# Mutating a minibinder against Protocadherin Fat 3-like

The binder covers a patch of β-strands and adjoining loops on Protocadherin Fat 3-like from Euteleostomi. The strands expose tyrosine, leucine, alanine and threonine side chains, with charged residues and accessible backbone groups nearby.

The target sequence, which may be a single domain of the protein: MAGIASRVTVCIQVVDENDNPPVFQELTYTGTISEAAPINSVVISEDGKPLVIEATDADKNHNALLVFQIVEDTAKLFFTVDSGTGSVRTIAKLDYEKFSAFYFSVNVRDSGRPQLTAEKPAKVLIRVVNINDSPPQFSQEAYDT

The starting minibinder, 63 residues long: QSKEEEIEEIVDEAIEAGPKYFNPAVQRINKRFDLSSKEFKDLGKMFPKKYEAYLERRRAQNQ

The two are predicted to dock like this:
């Protein structure tokens, strides 16, 4: 078959588009926070580190141009997501008796042209811990003043 | 009725009532049951899964 000179030239035009929406690393994030935590405290993940909501945008640097937004108005009264770090912080005092948990959505959008929002929001589930403030070491520490 | 079945009923009621009832349902479940960390995490995954299925069922009747 000497006539196979017609190669199919696959010109895959890589469309360098500003239309790659950001994508959350996880669809669900779970954390805890003590009801005794001061305002502006970070929510803690199950491994004991700050809960960090992460998203990536194939067209741009991590987190440099991403904006996180809590969807539900009630959750906005108690939490915020730091767009620079992705940390979840309290913005109001917690009371376990009023809210023992929070379940809410977080959107992310980029700063591209056009601006794109993640196709699926992340869900955030936070358990409020009812912690007694009576550590065993309290009576033996640093009271030699 | 098992704990898992009671939880699923509460979740299903919230799904039919709409997203504004999801957090109240989580409150009820978290206060009524002594959930392990894994069970609490799984609860958070249950809502989006069931809600997507619910929406799919309602849209499927348009085909």

Binder helix 2 lies along the target's E97 to Y103, while helix 3 reaches the strands carrying the target's T30, L125 and R127. All structures and outcomes here are computed rather than measured, with each effect reflecting how a model rates the predicted interface. Each round mutates the binder and compares it with the parent sequence, the best design up to that point.

## Round 1: Q27→N

What does Q27→N in helix 2 do?

It is predicted to be beneficial and enters the parent sequence. Like glutamine, asparagine rests against the target's F99 and A101 and hydrogen-bonds to S100 and to the backbone of S100 and A101. The amide sits on a shorter tether, but the unchanged contacts do not explain the gain.

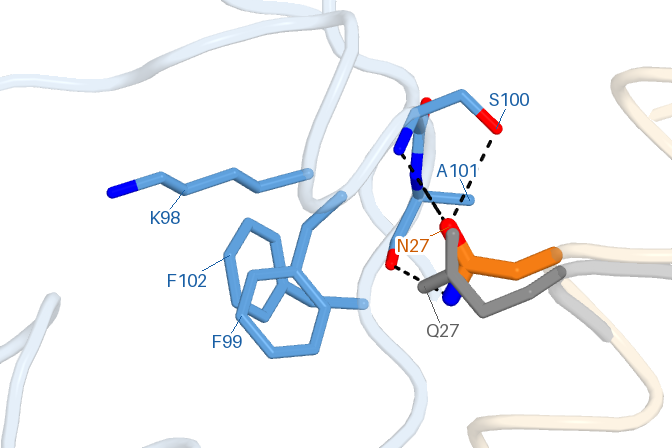
Q27→N is shown with the old side chain in gray, the new one in orange and target residues K98 to F102 in blue. The close-ups each come from a single predicted structure, whose polar contacts are dashed; the text counts only contacts that most of the models share.

## Round 2: G44→F

How does G44→F in helix 3 fare?

It ranks far worse. Glycine only grazes the target's T28 and L125, whereas phenylalanine presses on both and on T30, Y103, K123 and V124. Binder K41 meanwhile loses the target's T30. The added contacts probably reflect crowding where the helix needs to lie close to the strands.

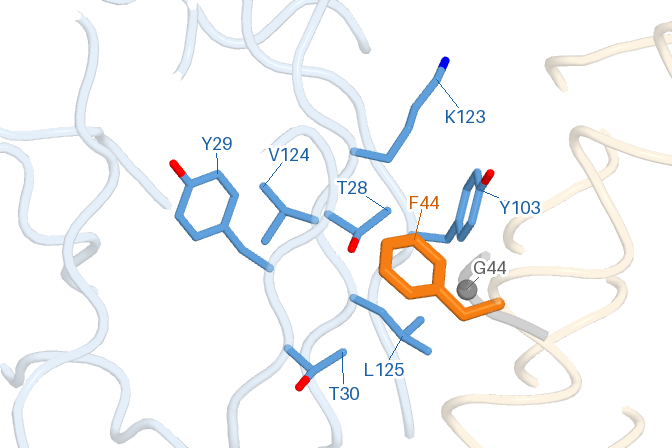
G44→F appears among target residues T28, T30, Y103, K123 and L125.

## Round 3: F40→L

What follows from F40→L in helix 3?

The variant is predicted to bind much worse. The phenylalanine ring spans the target's T30, A101, L125, I126 and R127, of which leucine reaches only L125 and R127. Binder N30 also loses its hydrogen bond to R127. Leucine, though hydrophobic, seems too small to bridge these strands.

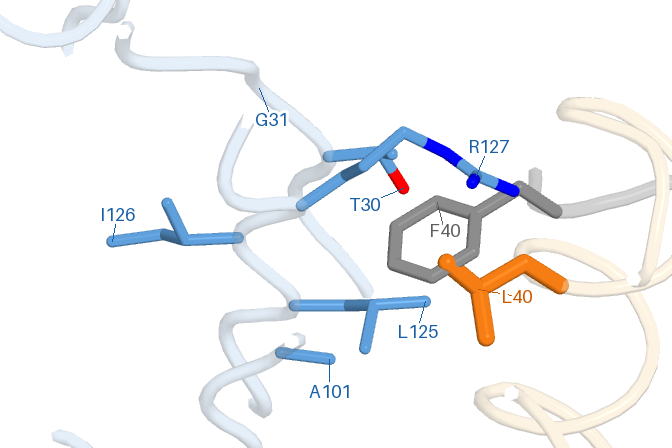
F40→L faces target residues T30, A101, L125, I126 and R127.

## Round 4: N27→D and N30→F

How do N27→D and N30→F, both in helix 2, perform together?

The pair outperforms the parent sequence in silico, and both mutations are carried forward. D27 concentrates its hydrogen bonds on the target's S100, giving up asparagine's contacts with F99 and A101. F30 trades hydrogen bonds to the target's S100 and R127 for packing that extends from A101 to L125 and R127.

Nearby, binder N23 and V26 gain the target's A101, binder F40 exchanges A101 and I126 for G31, and binder K41 slips away from T30. Covering more nonpolar surface plausibly helps, but neither mutation can be credited alone.

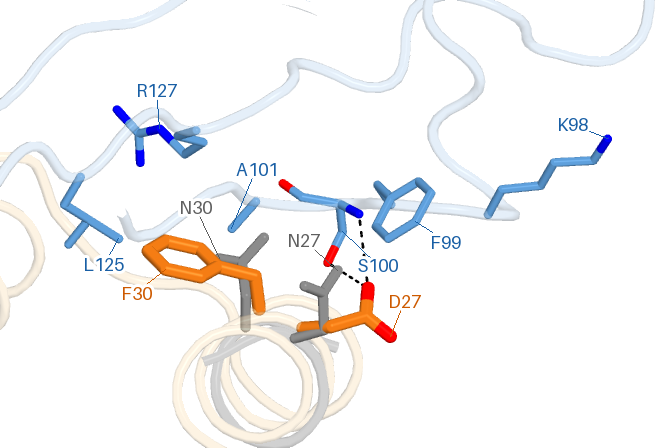
N27→D and N30→F are drawn with target residues F99, S100, A101, L125 and R127.

## Round 5: P48→F

What is the effect of P48→F in helix 3?

It is predicted to be strongly deleterious. Proline sits against the target's K123, and with phenylalanine the binder cannot be placed reliably. Extra bulk or the loss of proline's backbone constraint may be responsible.

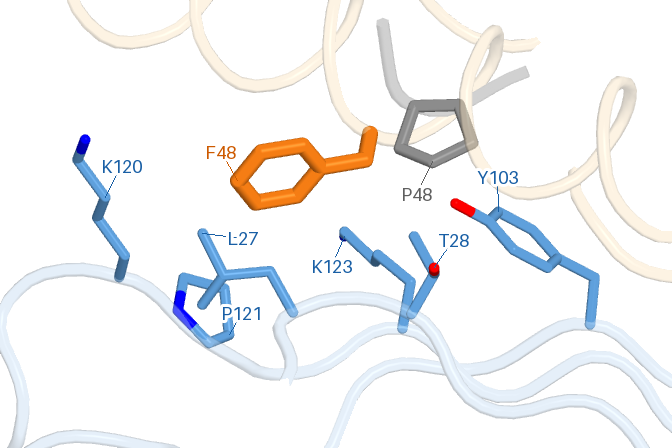
P48→F is shown near target residues T28, Y103, P121 and K123.

## Round 6: F22→I and F47→W

Where does F22→I in helix 2, combined with F47→W in helix 3, rank?

It ranks far worse than the parent sequence. Both positions touch the target's Y103 before and after. However, binder V26 loses Y103 and L125, and binder N23 loses its hydrogen bond to the target's A101 backbone. The branched isoleucine, the larger indole or both may displace helix 2.

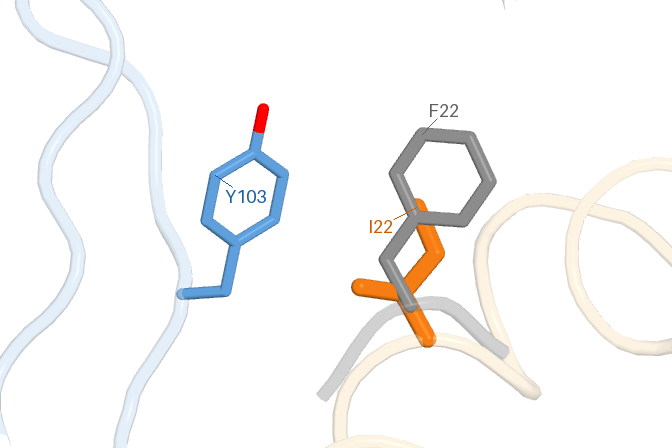
F22→I appears beside the target's Y103.

## Round 7: F22→P and F47→V

What about F22→P and F47→V at the same positions?

This variant underperforms badly in silico. Both phenylalanines lean on the target's Y103, and their replacement leaves no dependable model of the complex. The smaller side chains offer the tyrosine less surface, and proline may also distort helix 2.

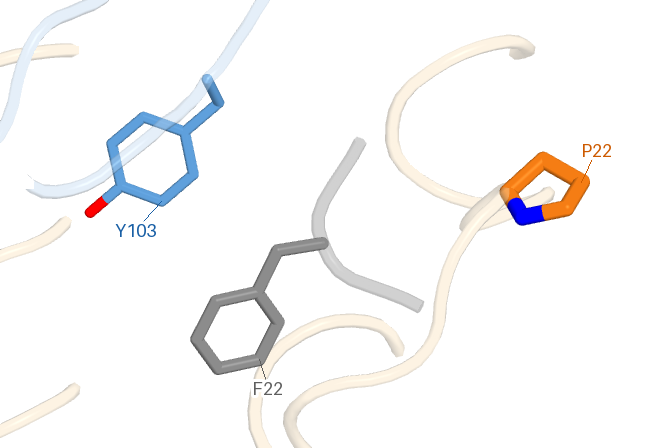
F22→P is laid onto the parent's pose next to the target's Y103.

## Round 8: D27→E and K41→M

How does the binder respond to D27→E in helix 2 and K41→M in helix 3?

It is predicted to bind far worse. In the parent, D27 hydrogen-bonds to the target's S100, while K41 only brushes T30 and E46. The variant's placement is uncertain. Glutamate may be too long for the S100 bonds, or removing a positive charge near E46 may matter.

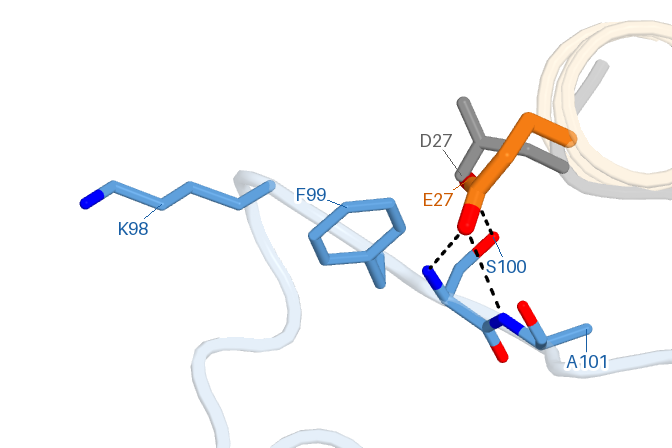
D27→E is shown with target residues K98 to A101.

## Round 9: F30→Y

What does adding a hydroxyl through F30→Y do in helix 2?

The design ranks much worse. Tyrosine keeps the target's A101 and R127, adds Y96 and S100, and hydrogen-bonds to the V128 backbone, but leaves L125. Other contacts shift too: binder S37 gains a bond to R127, while binder V26 and K31 lose packing against A101 and E97, respectively. The hydroxyl appears to draw the ring out of a more favorable nonpolar seat.

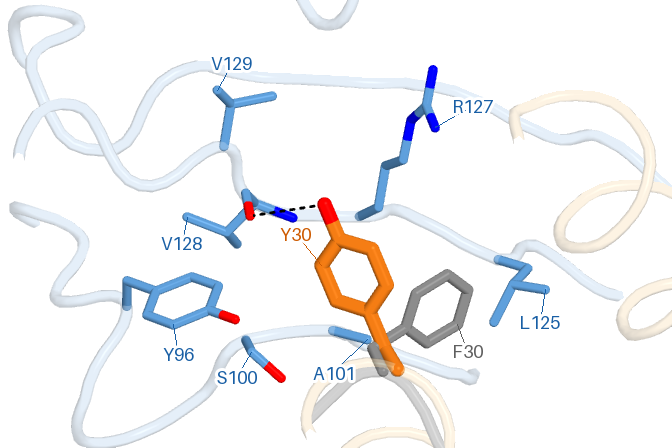
F30→Y sits among target residues Y96, S100, A101, L125, R127 and V128.

## Round 10: K31→I and F47→M

What comes of K31→I in helix 2 together with F47→M in helix 3?

The combination is predicted to be highly deleterious. K31 lies against the target's E97 and S100 and hydrogen-bonds to the E97 backbone, while binder F47 meets Y103. No trustworthy arrangement emerges for the variant. Isoleucine's side chain cannot donate a hydrogen bond, though this round alone cannot assign the loss.

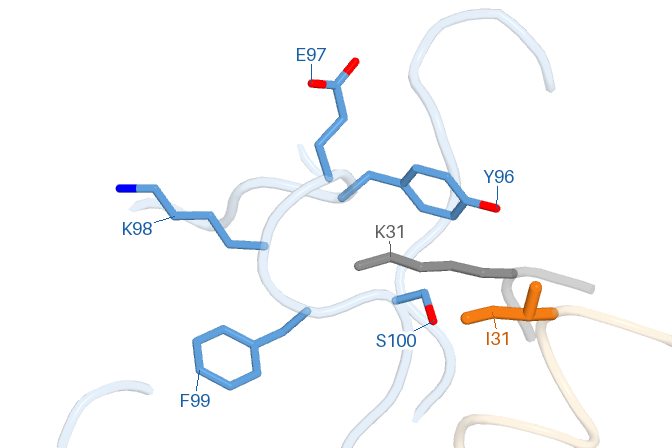
K31→I is drawn beside target residues Y96 to S100.

## Round 11: F22→M and D27→N

How does helix 2 fare with F22→M and D27→N?

The variant underperforms in silico by a wide margin. M22 still touches the target's Y103, and N27 recovers F99 and the A101 backbone. Yet binder N23 and V26 lose A101, and binder F30 loses L125. Aspartate may suit an F30 neighbor better than asparagine does, but methionine could equally be the cause.

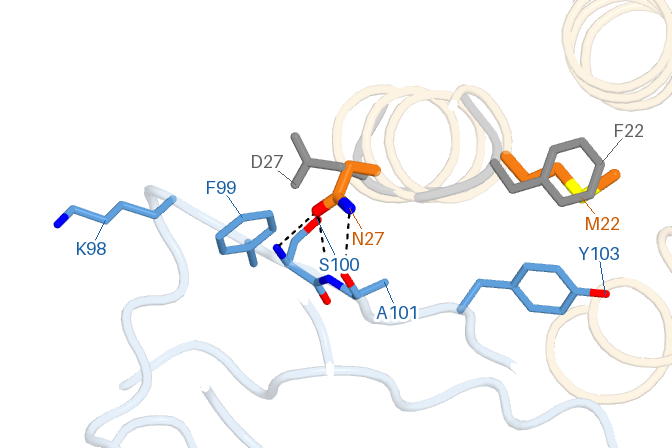
D27→N and F22→M appear with target residues F99, S100, A101 and Y103.

## Round 12: V26→I and L43→K

What happens with V26→I in helix 2 and L43→K in helix 3?

Predicted binding is far worse. V26 nestles against the target's A101, Y103 and L125, and binder L43 also covers L125. The variant has no well-defined position on the target. Isoleucine may overfill a snug site, and lysine would bring a charge onto nonpolar surface.

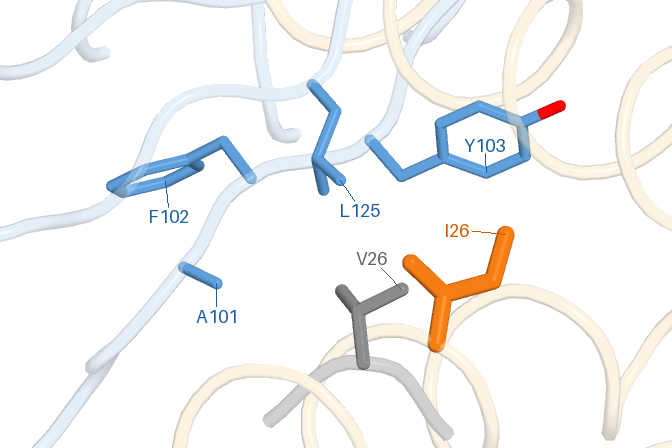
V26→I is overlaid on the parent's pose with target residues A101, Y103 and L125.

## Round 13: D27→H and F47→Y

How do D27→H in helix 2 and F47→Y in helix 3 compare with the parent sequence?

They rank much worse. The parent's hydrogen bonds to the target's S100 and packing against Y103 give way to an uncertain complex. Histidine may be too bulky beside the loop, or the new hydroxyl may be poorly accommodated.

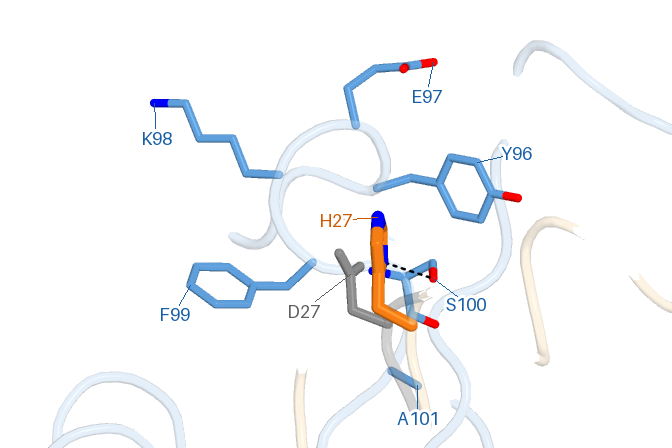
D27→H is shown alongside target residues Y96 to A101.

## Round 14: F47→M

What does F47→M in helix 3 do by itself?

It is predicted to be neutral, and the parent sequence keeps F47. Methionine lies against the target's Y103 as phenylalanine does, so a flexible nonpolar chain appears sufficient. This points to K31→I as the likely source of the loss in round 10.

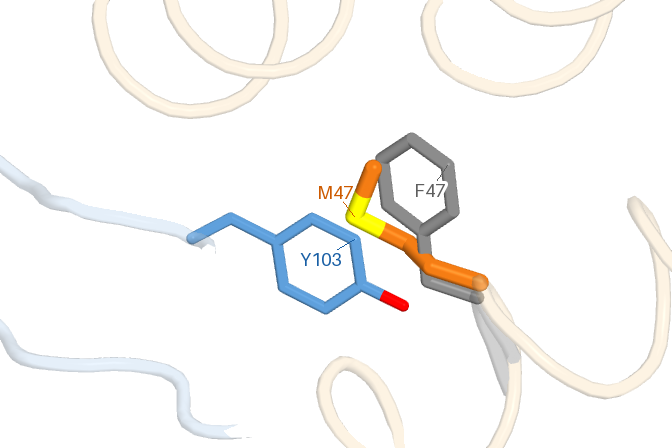
F47→M is drawn next to the target's Y103.

## Round 15: K31→T

How does K31→T in helix 2 turn out?

It is predicted to be severely deleterious. Lysine reaches the target's E97 backbone and lies along E97 and S100, whereas the threonine variant finds no convincing placement. Like isoleucine, threonine is short and β-branched, so it probably lacks the reach and may weaken the helix.

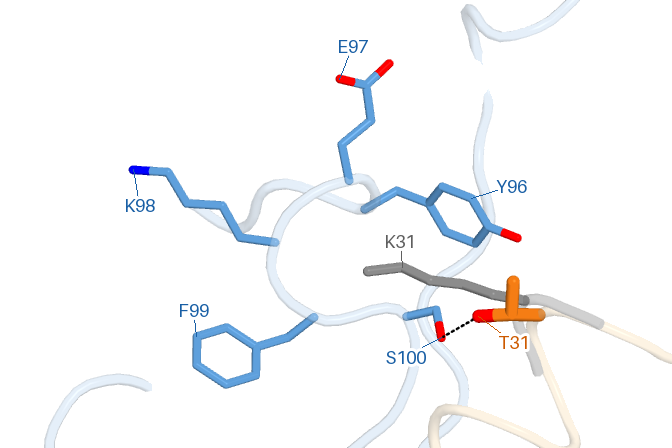
K31→T appears with target residues Y96 to S100.

## Round 16: D27→N and P48→I

What is the result of D27→N in helix 2 plus P48→I in helix 3?

The design falls far below the parent sequence in silico. The original residues meet the target's S100 and K123, respectively, and the new contacts cannot be read with confidence. Round 5 makes the loss of proline a suspect, although asparagine may contribute.

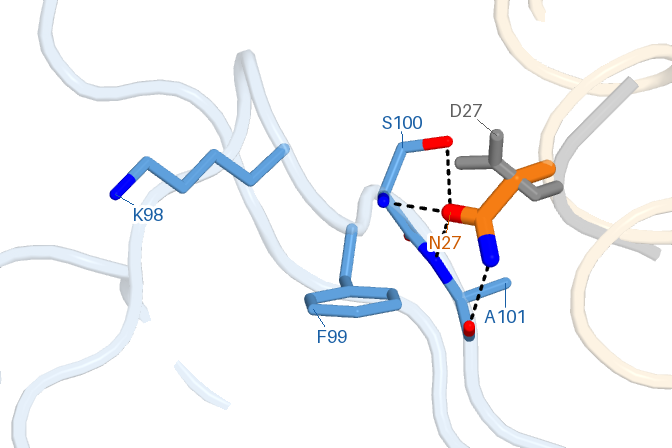
D27→N faces target residues K98 to A101.

## Round 17: F30→Q and K31→D

What do the adjacent helix 2 mutations F30→Q and K31→D do?

The variant is predicted to bind much worse, with no settled position on the target. Glutamine is probably a poor substitute for a ring covering the target's A101, L125 and R127. Aspartate would put a negative charge near the target's E97, whose backbone lysine engages.

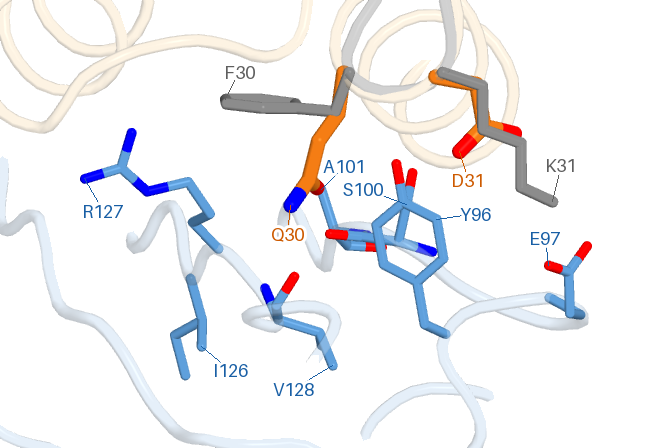
F30→Q and K31→D are laid onto the parent's pose near target residues E97, S100, A101 and R127.

## Round 18: F30→M and K31→M

How do F30→M and K31→M fare at those positions?

They rank far worse, and the modelled complex is unreliable. Methionine lacks both the flat ring that covers the target's A101 and L125 and the amino group that can bond to the E97 backbone. Either loss could account for the outcome.

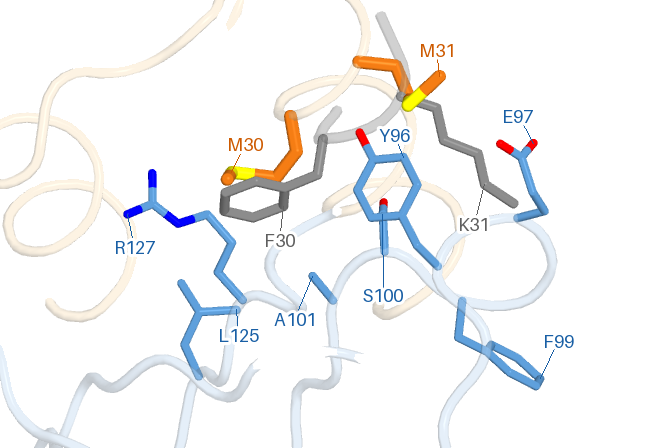
F30→M and K31→M are shown with target residues E97, S100, A101, L125 and R127.

## The best design

The best design comes from round 4 and ranks far better than the start, with a confidently predicted interface. It carries Q27→D, reached through asparagine, and N30→F.

Its sequence: QSKEEEIEEIVDEAIEAGPKYFNPAVDRIFKRFDLSSKEFKDLGKMFPKKYEAYLERRRAQNQ

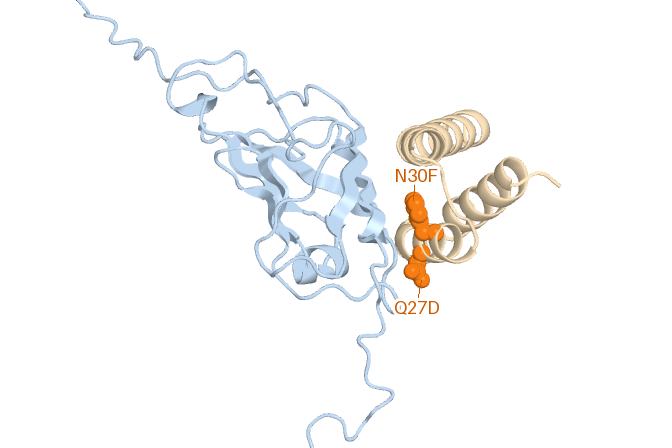
The whole complex shows the target in pale blue and the binder in pale orange, with the changed side chains D27 and F30 as orange spheres.

## What does this target want from a binder?

The predictions favor close nonpolar coverage of the target's A101, Y103 and L125, extending to R127. Binder F30 and F40 supply flat rings, and V26 and L43 fill in around L125. Binder F22 and F47 meet Y103, with methionine an acceptable alternative at 47.

Along the polar edge, they favor side chains that reach the target's backbone: binder N23 for A101 and Y103, a short D27 for S100, and a long K31 for E97.

They disfavor a bulky ring at binder position 44 or 48, leucine at 40, tyrosine at 30 and short, branched residues at 31. As G44→F and F30→Y suggest, touching more of the target is of little use if it disturbs the existing fit.